Biochemist: An arginine on a helix stands out at this site on the DUF3297 domain-containing protein from Aquabacterium, with strands and loops nearby. The binder is a nanobody, numbered sequentially along its chain rather than by an antibody scheme.

The target sequence is: MSDNHAERPALPDHLAVDPRSPHHDRTVLAHDIGIRFNDKERHDVEEYCISEGWVKVAAGKTVDRKGRPLLIKLKGKVEVFYR

The starting nanobody is: QVQLVESGGGPVEAGGSLRLSCAASGRTSDILAMAWFRQAPGKEREFLSVLNWKSGRTSIADSVKGRFTMSRDPAKITVYLQMNGLKPEDTAVYYCAAIHLGLSFRPSDESKYDDWGQGTQVTVSS

Here is the predicted structure of the unmutated complex.
Amino acid sequence: MSDNHAERPALPDHLAVDPRSPHHDRTVLAHDIGIRFNDKERHDVEEYCISEGWVKVAAGKTVDRKGRPLLIKLKGKVEVFYR
Amino acid sequence: QVQLVESGGGPVEAGGSLRLSCAASGRTSDILAMAWFRQAPGKEREFLSVLNWKSGRTSIADSVKGRFTMSRDPAKITVYLQMNGLKPEDTAVYYCAAIHLGLSFRPSDESKYDDWGQGTQVTVSS
Repeated sequence: MSDNHAERPALPDHLAVDPRSPHHDRTVLAHDIGIRFNDKERHDVEEYCISEGWVKVAAGKTVDRKGRPLLIKLKGKVEVFYR
Repeated sequence: QVQLVESGGGPVEAGGSLRLSCAASGRTSDILAMAWFRQAPGKEREFLSVLNWKSGRTSIADSVKGRFTMSRDPAKITVYLQMNGLKPEDTAVYYCAAIHLGLSFRPSDESKYDDWGQGTQVTVSS
């Protein structure tokens, strides 16, 4: 057993990978997080909000002028879990 | 940016064993997972194994299950690939790769890996 539950914080309502976002949380992001959107697991999510019911996903390989992925917002049911 | 350096490759006779190492340096605090891939001549790069850094949990591709084992040394920020029962078909360049902090990923999706090593050659003779 190599899983350390003592350092697994509750998954927040809103979480972003972008370090400039106020919803960025390095402690949570260091864990292996699974996301289901509309009952299907997704692997392209960059930001989610459970209470507002959306995810932001990368729009293919498109990036902005600073190399950051362009994101599109999808509205639907969001479930998150630790693996 | 994380620098990855593979080592431990080389020639080996069929049935033999090798242990590959991949040492990470630089901004290693953001590593979510590290993985091994290989590319044989004229073939697409193939996912072999992934290790989640925080949990230590590993996953092995079916093609090498029972022969290859992935492990880590957290003090050295290094992962290993133990390869047993090597076959000529295992001849390839073996690559180490790392994913930084993020949300959910499919381990075999090469596009999710932020940093790659230069690779180490494994050549299995009959």

Structural biologist: All structures and binding effects here are computed predictions, not experimental measurements. Each replacement is in the nanobody, and each variant is compared with the baseline, the best design so far.

Biochemist: In CDR3, Leu103 packs against a largely hydrophobic target patch including Val17, Ile33, Ile35 and Val45. Ser104 hydrogen-bonds to target Ile33, Arg42, His43 and Arg83. Is predicted binding worse or better with L103W and S104Q?

Structural biologist: Worse, and the model cannot place the variant reliably. Both side chains grow, so crowding is plausible, but neither can be blamed individually.

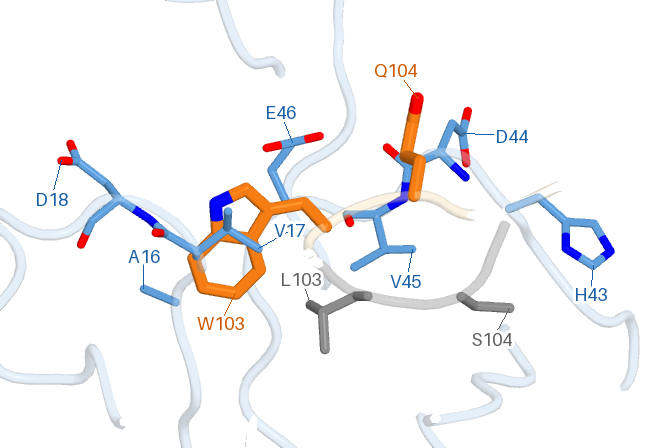
L103W and S104Q overlaid on the earlier pose near target Val17, His43 and Val45, with old side chains gray, new ones orange and target residues blue. Throughout, dashed lines are the polar contacts of just the one model drawn; the description keeps to bonds found in a majority of the models.

Biochemist: In CDR2, Asn52 grazes target Asp32, and Arg57 grazes target Ser2 and Arg83. Which direction does predicted affinity move with N52K and R57W?

Structural biologist: Downward, with no dependable pose. Lysine might seem a natural partner for Asp32, but nothing shows that pairing forming.

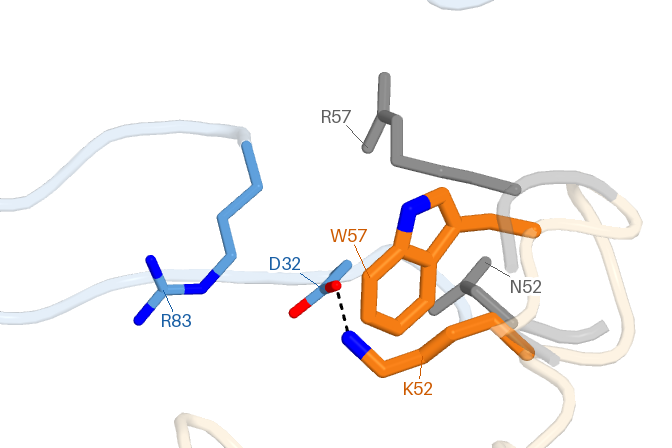
N52K and R57W with target Asp32 and Arg83.

Biochemist: Asp30 in CDR1 forms a salt bridge with that helix arginine, target Arg26, while Arg106 in CDR3 rests against target His43. Does the D30T and R106N variant show enhanced predicted affinity?

Structural biologist: No, diminished, and its placement is uncertain. Threonine cannot make the salt bridge and asparagine has less reach than arginine, so either could matter.

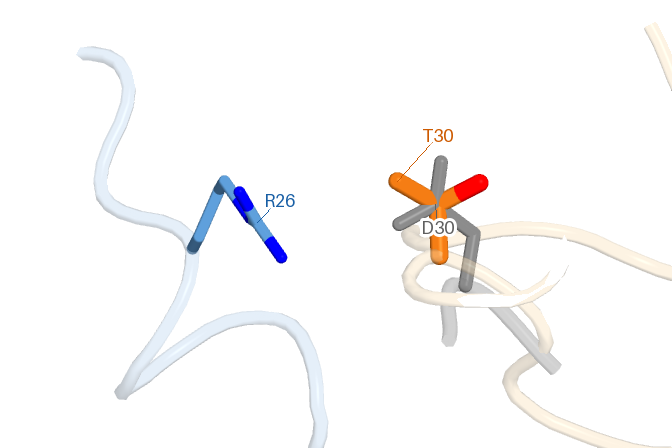
D30T beside target Arg26.

Biochemist: Lys54 in CDR2 lies against target Ala30 and His31. Assess whether K54I, with R57S at the lightly touching Arg57, damages predicted binding.

Structural biologist: It does; predicted binding suffers. No convincing pose emerges, so contacts cannot explain why.

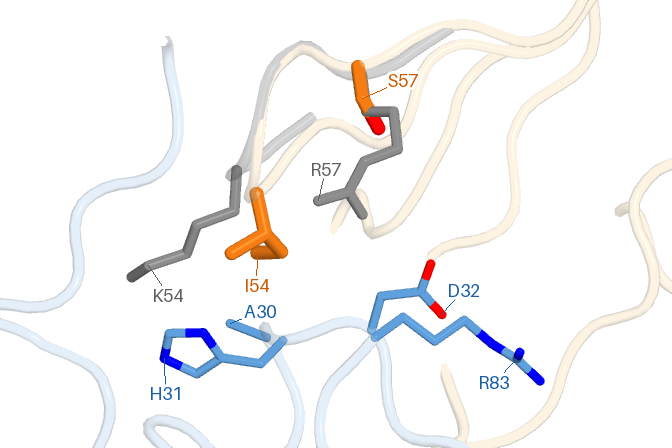
K54I and R57S overlaid on the earlier pose near target Ala30, His31, Asp32 and Arg83.

Biochemist: In CDR3, Leu101 packs against target Arg26, Leu29 and Ala30, and Lys112 hydrogen-bonds to the target's His43 backbone. Is predicted binding worse or better with L101V and K112R?

Structural biologist: Worse. Both replacements are conservative, yet the model finds no settled arrangement, leaving the cause open.

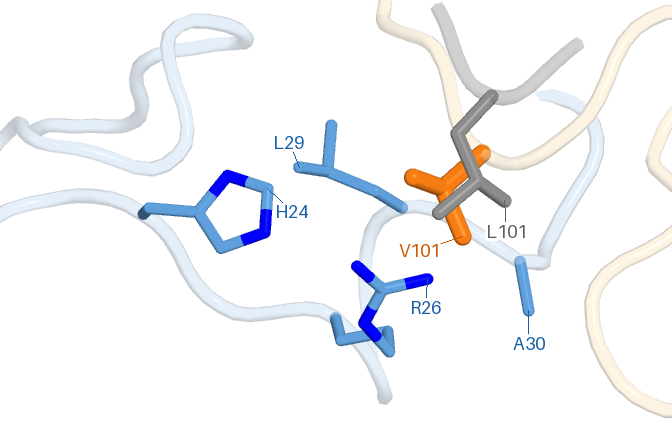
L101V near target His24, Arg26, Leu29 and Ala30.

Biochemist: Which direction does predicted affinity move with L101W alone, at that same contact with the target helix?

Structural biologist: Downward, again without a trustworthy pose. The indole may be too bulky to fit beside the helix. The starting design remains the baseline.

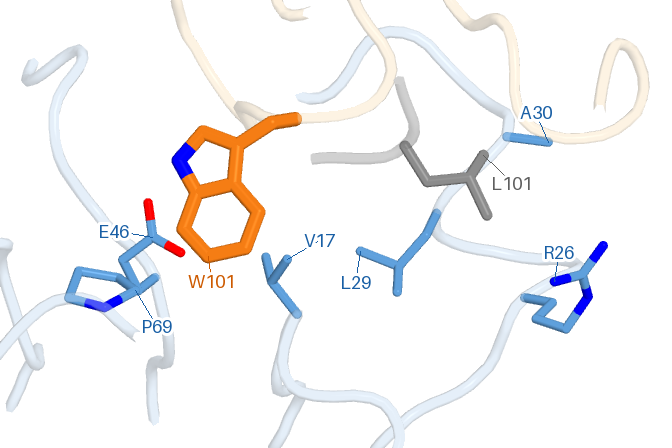
L101W overlaid on the earlier pose near target Val17, Arg26, Leu29 and Ala30.

Biochemist: Take Asn52, just brushing target Asp32, and Ser104, with its hydrogen bonds. Does N52F with S104A show enhanced predicted affinity?

Structural biologist: Yes, enhanced, and this becomes the baseline. Phe52 packs against target Asp32, which gains a salt bridge from the nanobody's Arg57. Ala104 loses serine's other hydrogen bonds but keeps the backbone one to target Ile33 and packs against Ile35. Closer packing may outweigh the lost polar contacts, though the replacements share the credit.

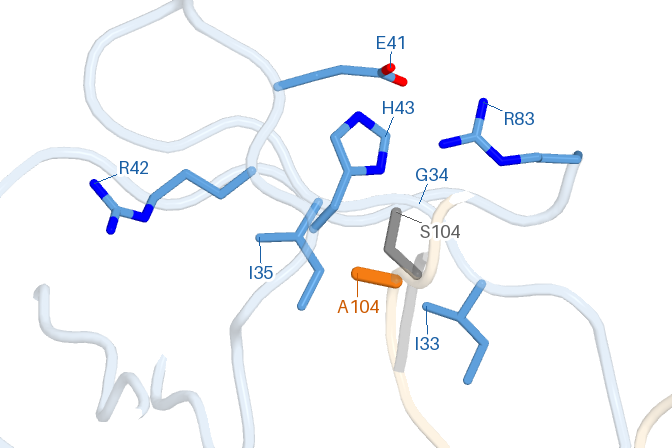
S104A among target Ile33, Ile35, Arg42, His43 and Arg83.

Biochemist: Leu101 still lies against target Arg26, Leu29 and Ala30. Assess whether L101N damages predicted binding.

Structural biologist: It doesn't; predicted binding is stable, and the baseline stays. Asn101 only skims the target, while the nanobody's Lys112 gains a salt bridge with target Glu46. Leucine's packing seems dispensable, or else compensated.

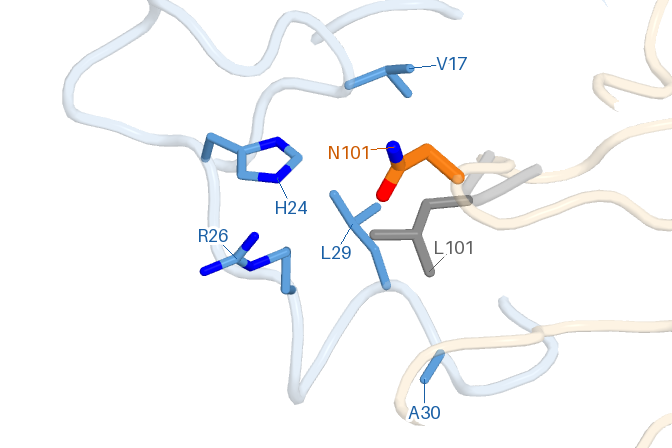
L101N near target Val17, His24, Arg26 and Leu29.

Biochemist: His100 in CDR3 has no consistent contact with the target. Is predicted binding worse or better with H100I?

Structural biologist: Better, so it is carried forward. Ile100 has no consistent contact either, but the nanobody's Gly102 gains a backbone hydrogen bond with target Leu29, and Leu103 reaches target Glu47. Against that, Ala104 loses its bond to target Ile33, Leu32 leaves target Ala30, and Arg57 nears the like charge of target Arg83. I infer an indirect effect on loop shape.

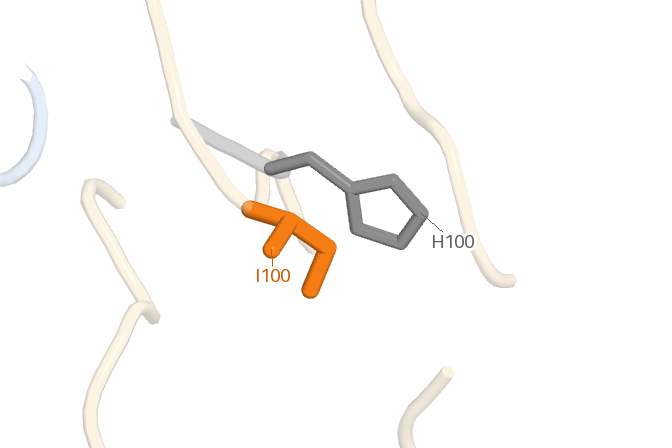
H100I, with no target residue close enough to be drawn.

Biochemist: Leu32 in CDR1 now rests on target His31, and Leu103 occupies the hydrophobic patch. Which direction does predicted affinity move with L32E and L103F?

Structural biologist: Sharply downward, with no reliable pose. Burying a carboxylate could be costly, as could fitting a rigid ring into leucine's place.

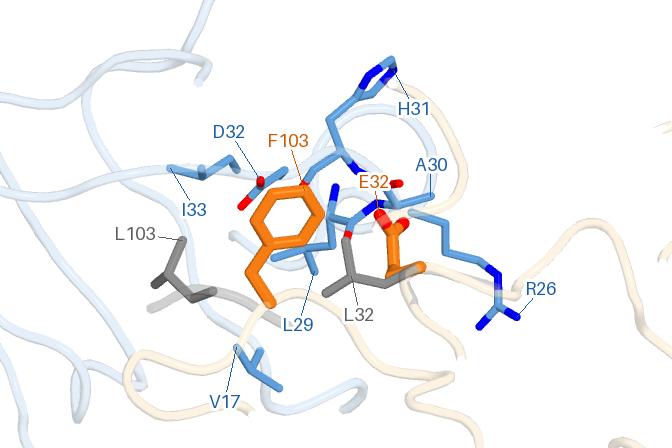
L32E and L103F overlaid on the earlier pose near target Val17, Leu29, His31 and Ile33.

Biochemist: Phe52 packs against target Asp32, and Gly102 has its backbone bond to target Leu29. Does F52L with G102S show enhanced predicted affinity?

Structural biologist: No, greatly diminished. Leu52 still meets Asp32, but Ser102 loses the bond and only brushes target Val17 and Leu29. The nanobody's Lys54 and Ala104 also lose packing on target Ala30 and His43, respectively. The loop may need glycine's flexibility, although the missing ring could matter too.

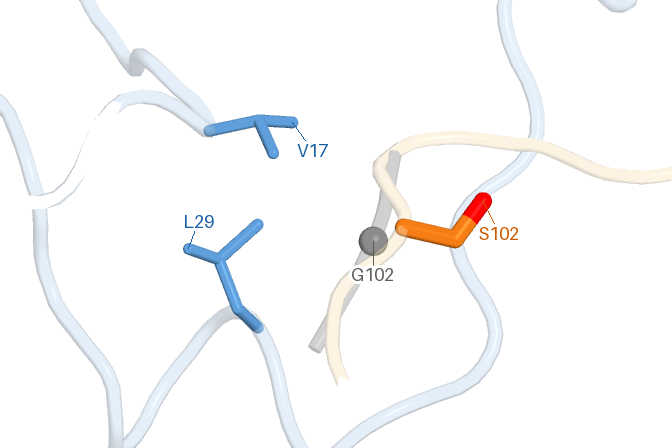
G102S near target Val17 and Leu29.

Biochemist: Lys54 contacts target Ala30 and His31, and Leu101 contacts the target helix. Assess whether K54G with L101N damages predicted binding.

Structural biologist: It doesn't; predicted binding improves greatly, giving a new baseline. The pose shifts, and Gly54 makes a backbone-to-backbone hydrogen bond with target Ala30, while Asn101 touches only lightly. The nanobody's Leu32 moves from target His31 onto Leu29 and Ala30. Its Asp30 trades the salt bridge with target Arg26 for a backbone hydrogen bond, and its Arg27 escapes that arginine's like charge. L101N alone was neutral earlier, so I suspect glycine allows a closer approach, but the two may cooperate.

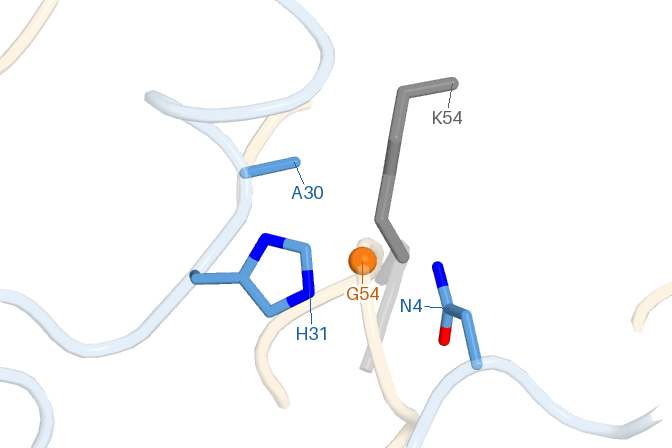
K54G near target Asn4, Ala30 and His31, with the old binder overlaid on the new pose.

Biochemist: Arg106 still leans on target His43. Is predicted binding worse or better with R106Q?

Structural biologist: Neither; essentially unchanged, so arginine stays. Gln106 also packs against His43, suggesting that the positive charge is unnecessary.

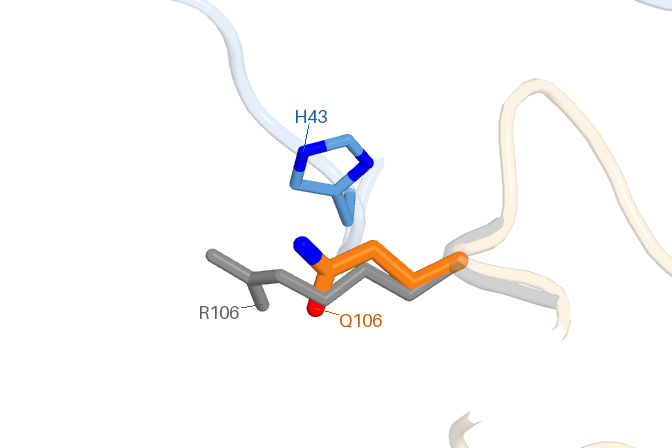
R106Q beside target His43.

Biochemist: Phe52 now covers target His31 and Asp32, while Asn101 grazes target Val17, Pro19 and Arg26. Which direction does predicted affinity move with F52L and N101Q?

Structural biologist: Steeply downward, and the pose becomes uncertain. Both variants containing F52L fare badly, which casts suspicion on losing the ring, though neither isolates it.

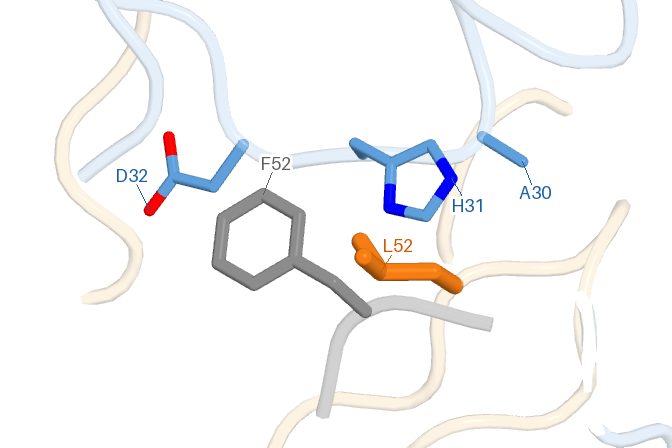
F52L near target Ala30, His31 and Asp32.

Biochemist: Return to Arg106 against target His43. Does R106G show enhanced predicted affinity?

Structural biologist: No, much diminished. Gly106 hardly reaches His43, and the nanobody's Trp53 loses its backbone bond with target Ala30, although Arg57 gains a bond to the target's Arg83 backbone. Since glutamine is tolerated, this position probably needs a side chain long enough to pack, and glycine may also loosen the loop.

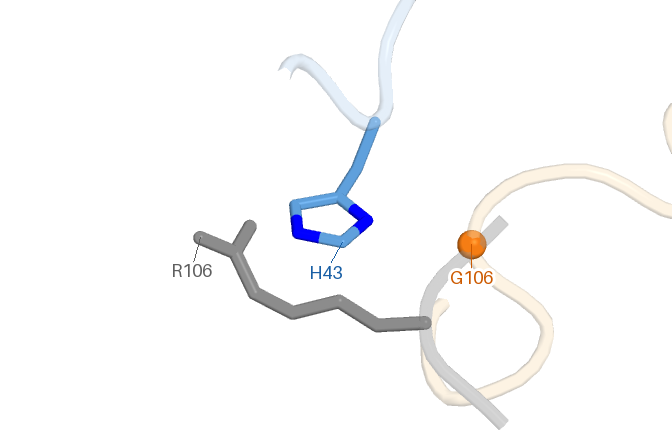
R106G beside target His43.

Biochemist: Leu32 packs against target Arg26, Leu29 and Ala30. Arg57 lies against target Arg83 and forms a salt bridge with target Asp32. Assess whether L32N with R57F damages predicted binding.

Structural biologist: It does; predicted binding suffers badly, with no credible pose. The pair removes both a hydrophobic side chain and a charge partner, and either loss might be responsible.

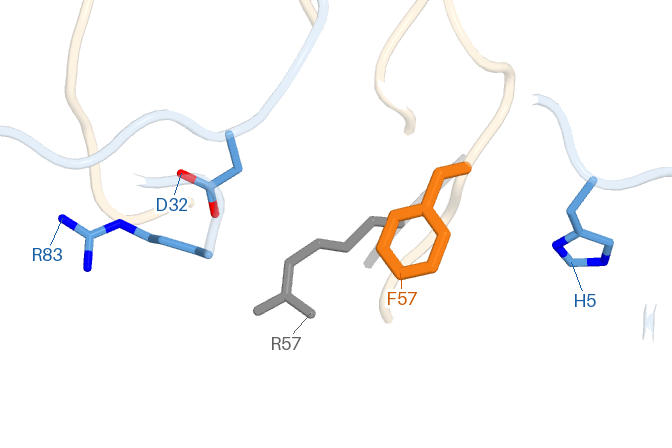
R57F near target His5, Asp32 and Arg83.

Biochemist: Ser29 in CDR1 now just brushes target Arg26. Is predicted binding worse or better with S29I?

Structural biologist: Neither; about the same, so serine stays. Ile29 touches Arg26 just as lightly, probably too peripheral for extra hydrophobic surface to help.

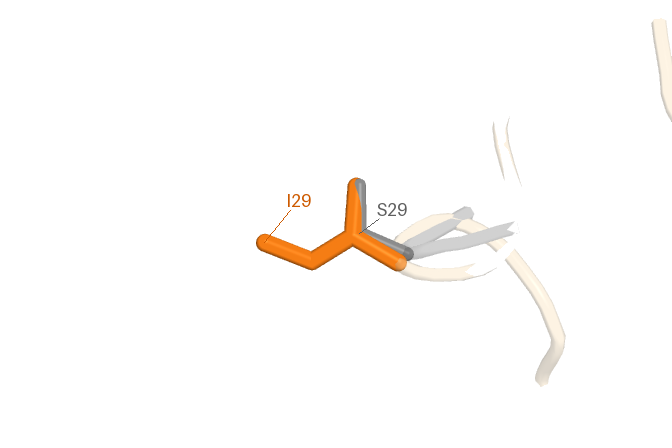
S29I, with no target residue close enough to be drawn.

Biochemist: Which direction does predicted affinity move with F52N, restoring the original residue where Phe52 covers target His31 and Asp32?

Structural biologist: Downward. Asn52 keeps contact with Asp32 but not His31, and the nanobody's Arg57 loses its salt bridge and its packing on target Asp32 and Arg83. This isolates phenylalanine's contribution, and suggests that the ring both packs and helps position Arg57.

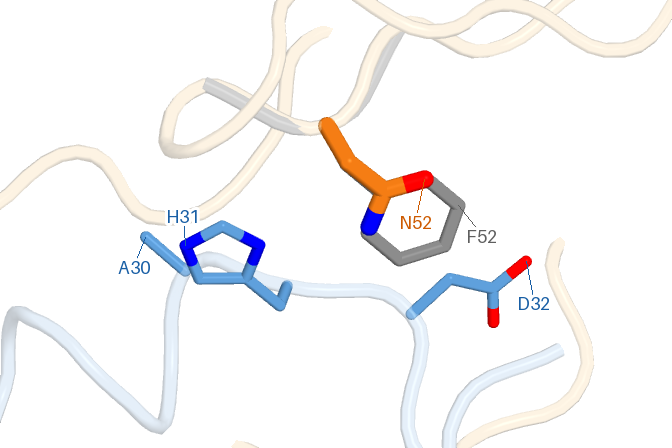
F52N near target Ala30, His31 and Asp32.

Biochemist: Leu103 sits among target Val17, Leu29, Ile33, Ile35 and Val45. Ala104 packs against target Ile33, Gly34 and Ile35, with a backbone hydrogen bond to His43. Does L103M with A104M show enhanced predicted affinity?

Structural biologist: No, diminished. Met104 takes over much of the hydrophobic patch and loses the His43 bond, while Met103 merely skims target Val17, Leu29 and His31. The larger residue at 104 appears to displace its neighbour.

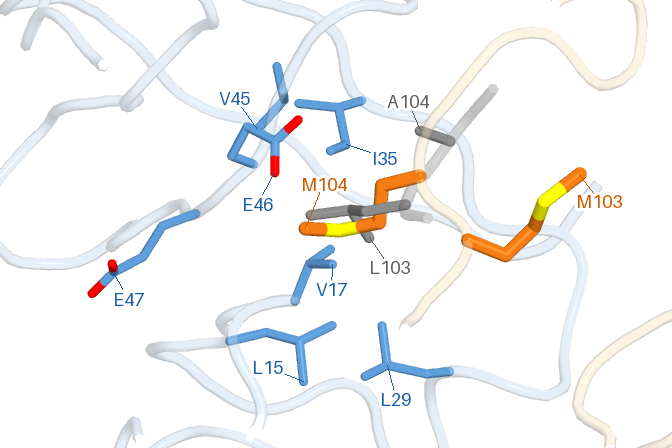
L103M and A104M near target Val17, Leu29, Ile35 and Val45.

Biochemist: Which design comes out best overall?

Structural biologist: The one carrying N52F, K54G, H100I, L101N and S104A. It is predicted to bind far better than the start, with a confidently modelled interface.

Its sequence is: QVQLVESGGGPVEAGGSLRLSCAASGRTSDILAMAWFRQAPGKEREFLSVLFWGSGRTSIADSVKGRFTMSRDPAKITVYLQMNGLKPEDTAVYYCAAIINGLAFRPSDESKYDDWGQGTQVTVSS

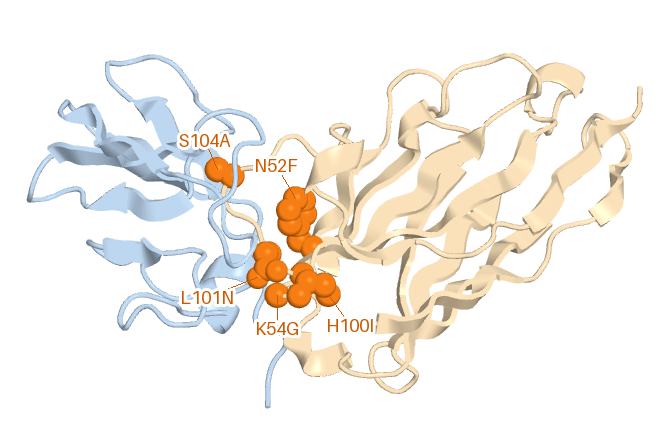
The final complex, with the target pale blue, the binder pale orange and side chains that differ from the start shown as orange spheres.

Biochemist: What does this target want from a binder?

Structural biologist: The predictions favor leucine at 103 in the target's hydrophobic patch, with a small alanine at 104. In CDR2 they favor phenylalanine at 52 over target His31 and Asp32, arginine at 57 pairing with Asp32, and glycine at 54, whose backbone joins that of Trp53 in bonding to target Ala30. The nanobody's Leu32 packs against the target helix, while Asp30 and Ile100 make backbone hydrogen bonds to target Arg26. Position 106 suits arginine or glutamine against target His43, and 101 does well with a lightly touching asparagine.

The clearest things to avoid, from single replacements, are tryptophan at 101, glycine at 106 and a return to asparagine at 52. The predictions also caution against bulkier residues at 103 and 104, polar ones at the nanobody's position 32, and replacing Arg57 or Gly102, though that evidence comes only from paired replacements.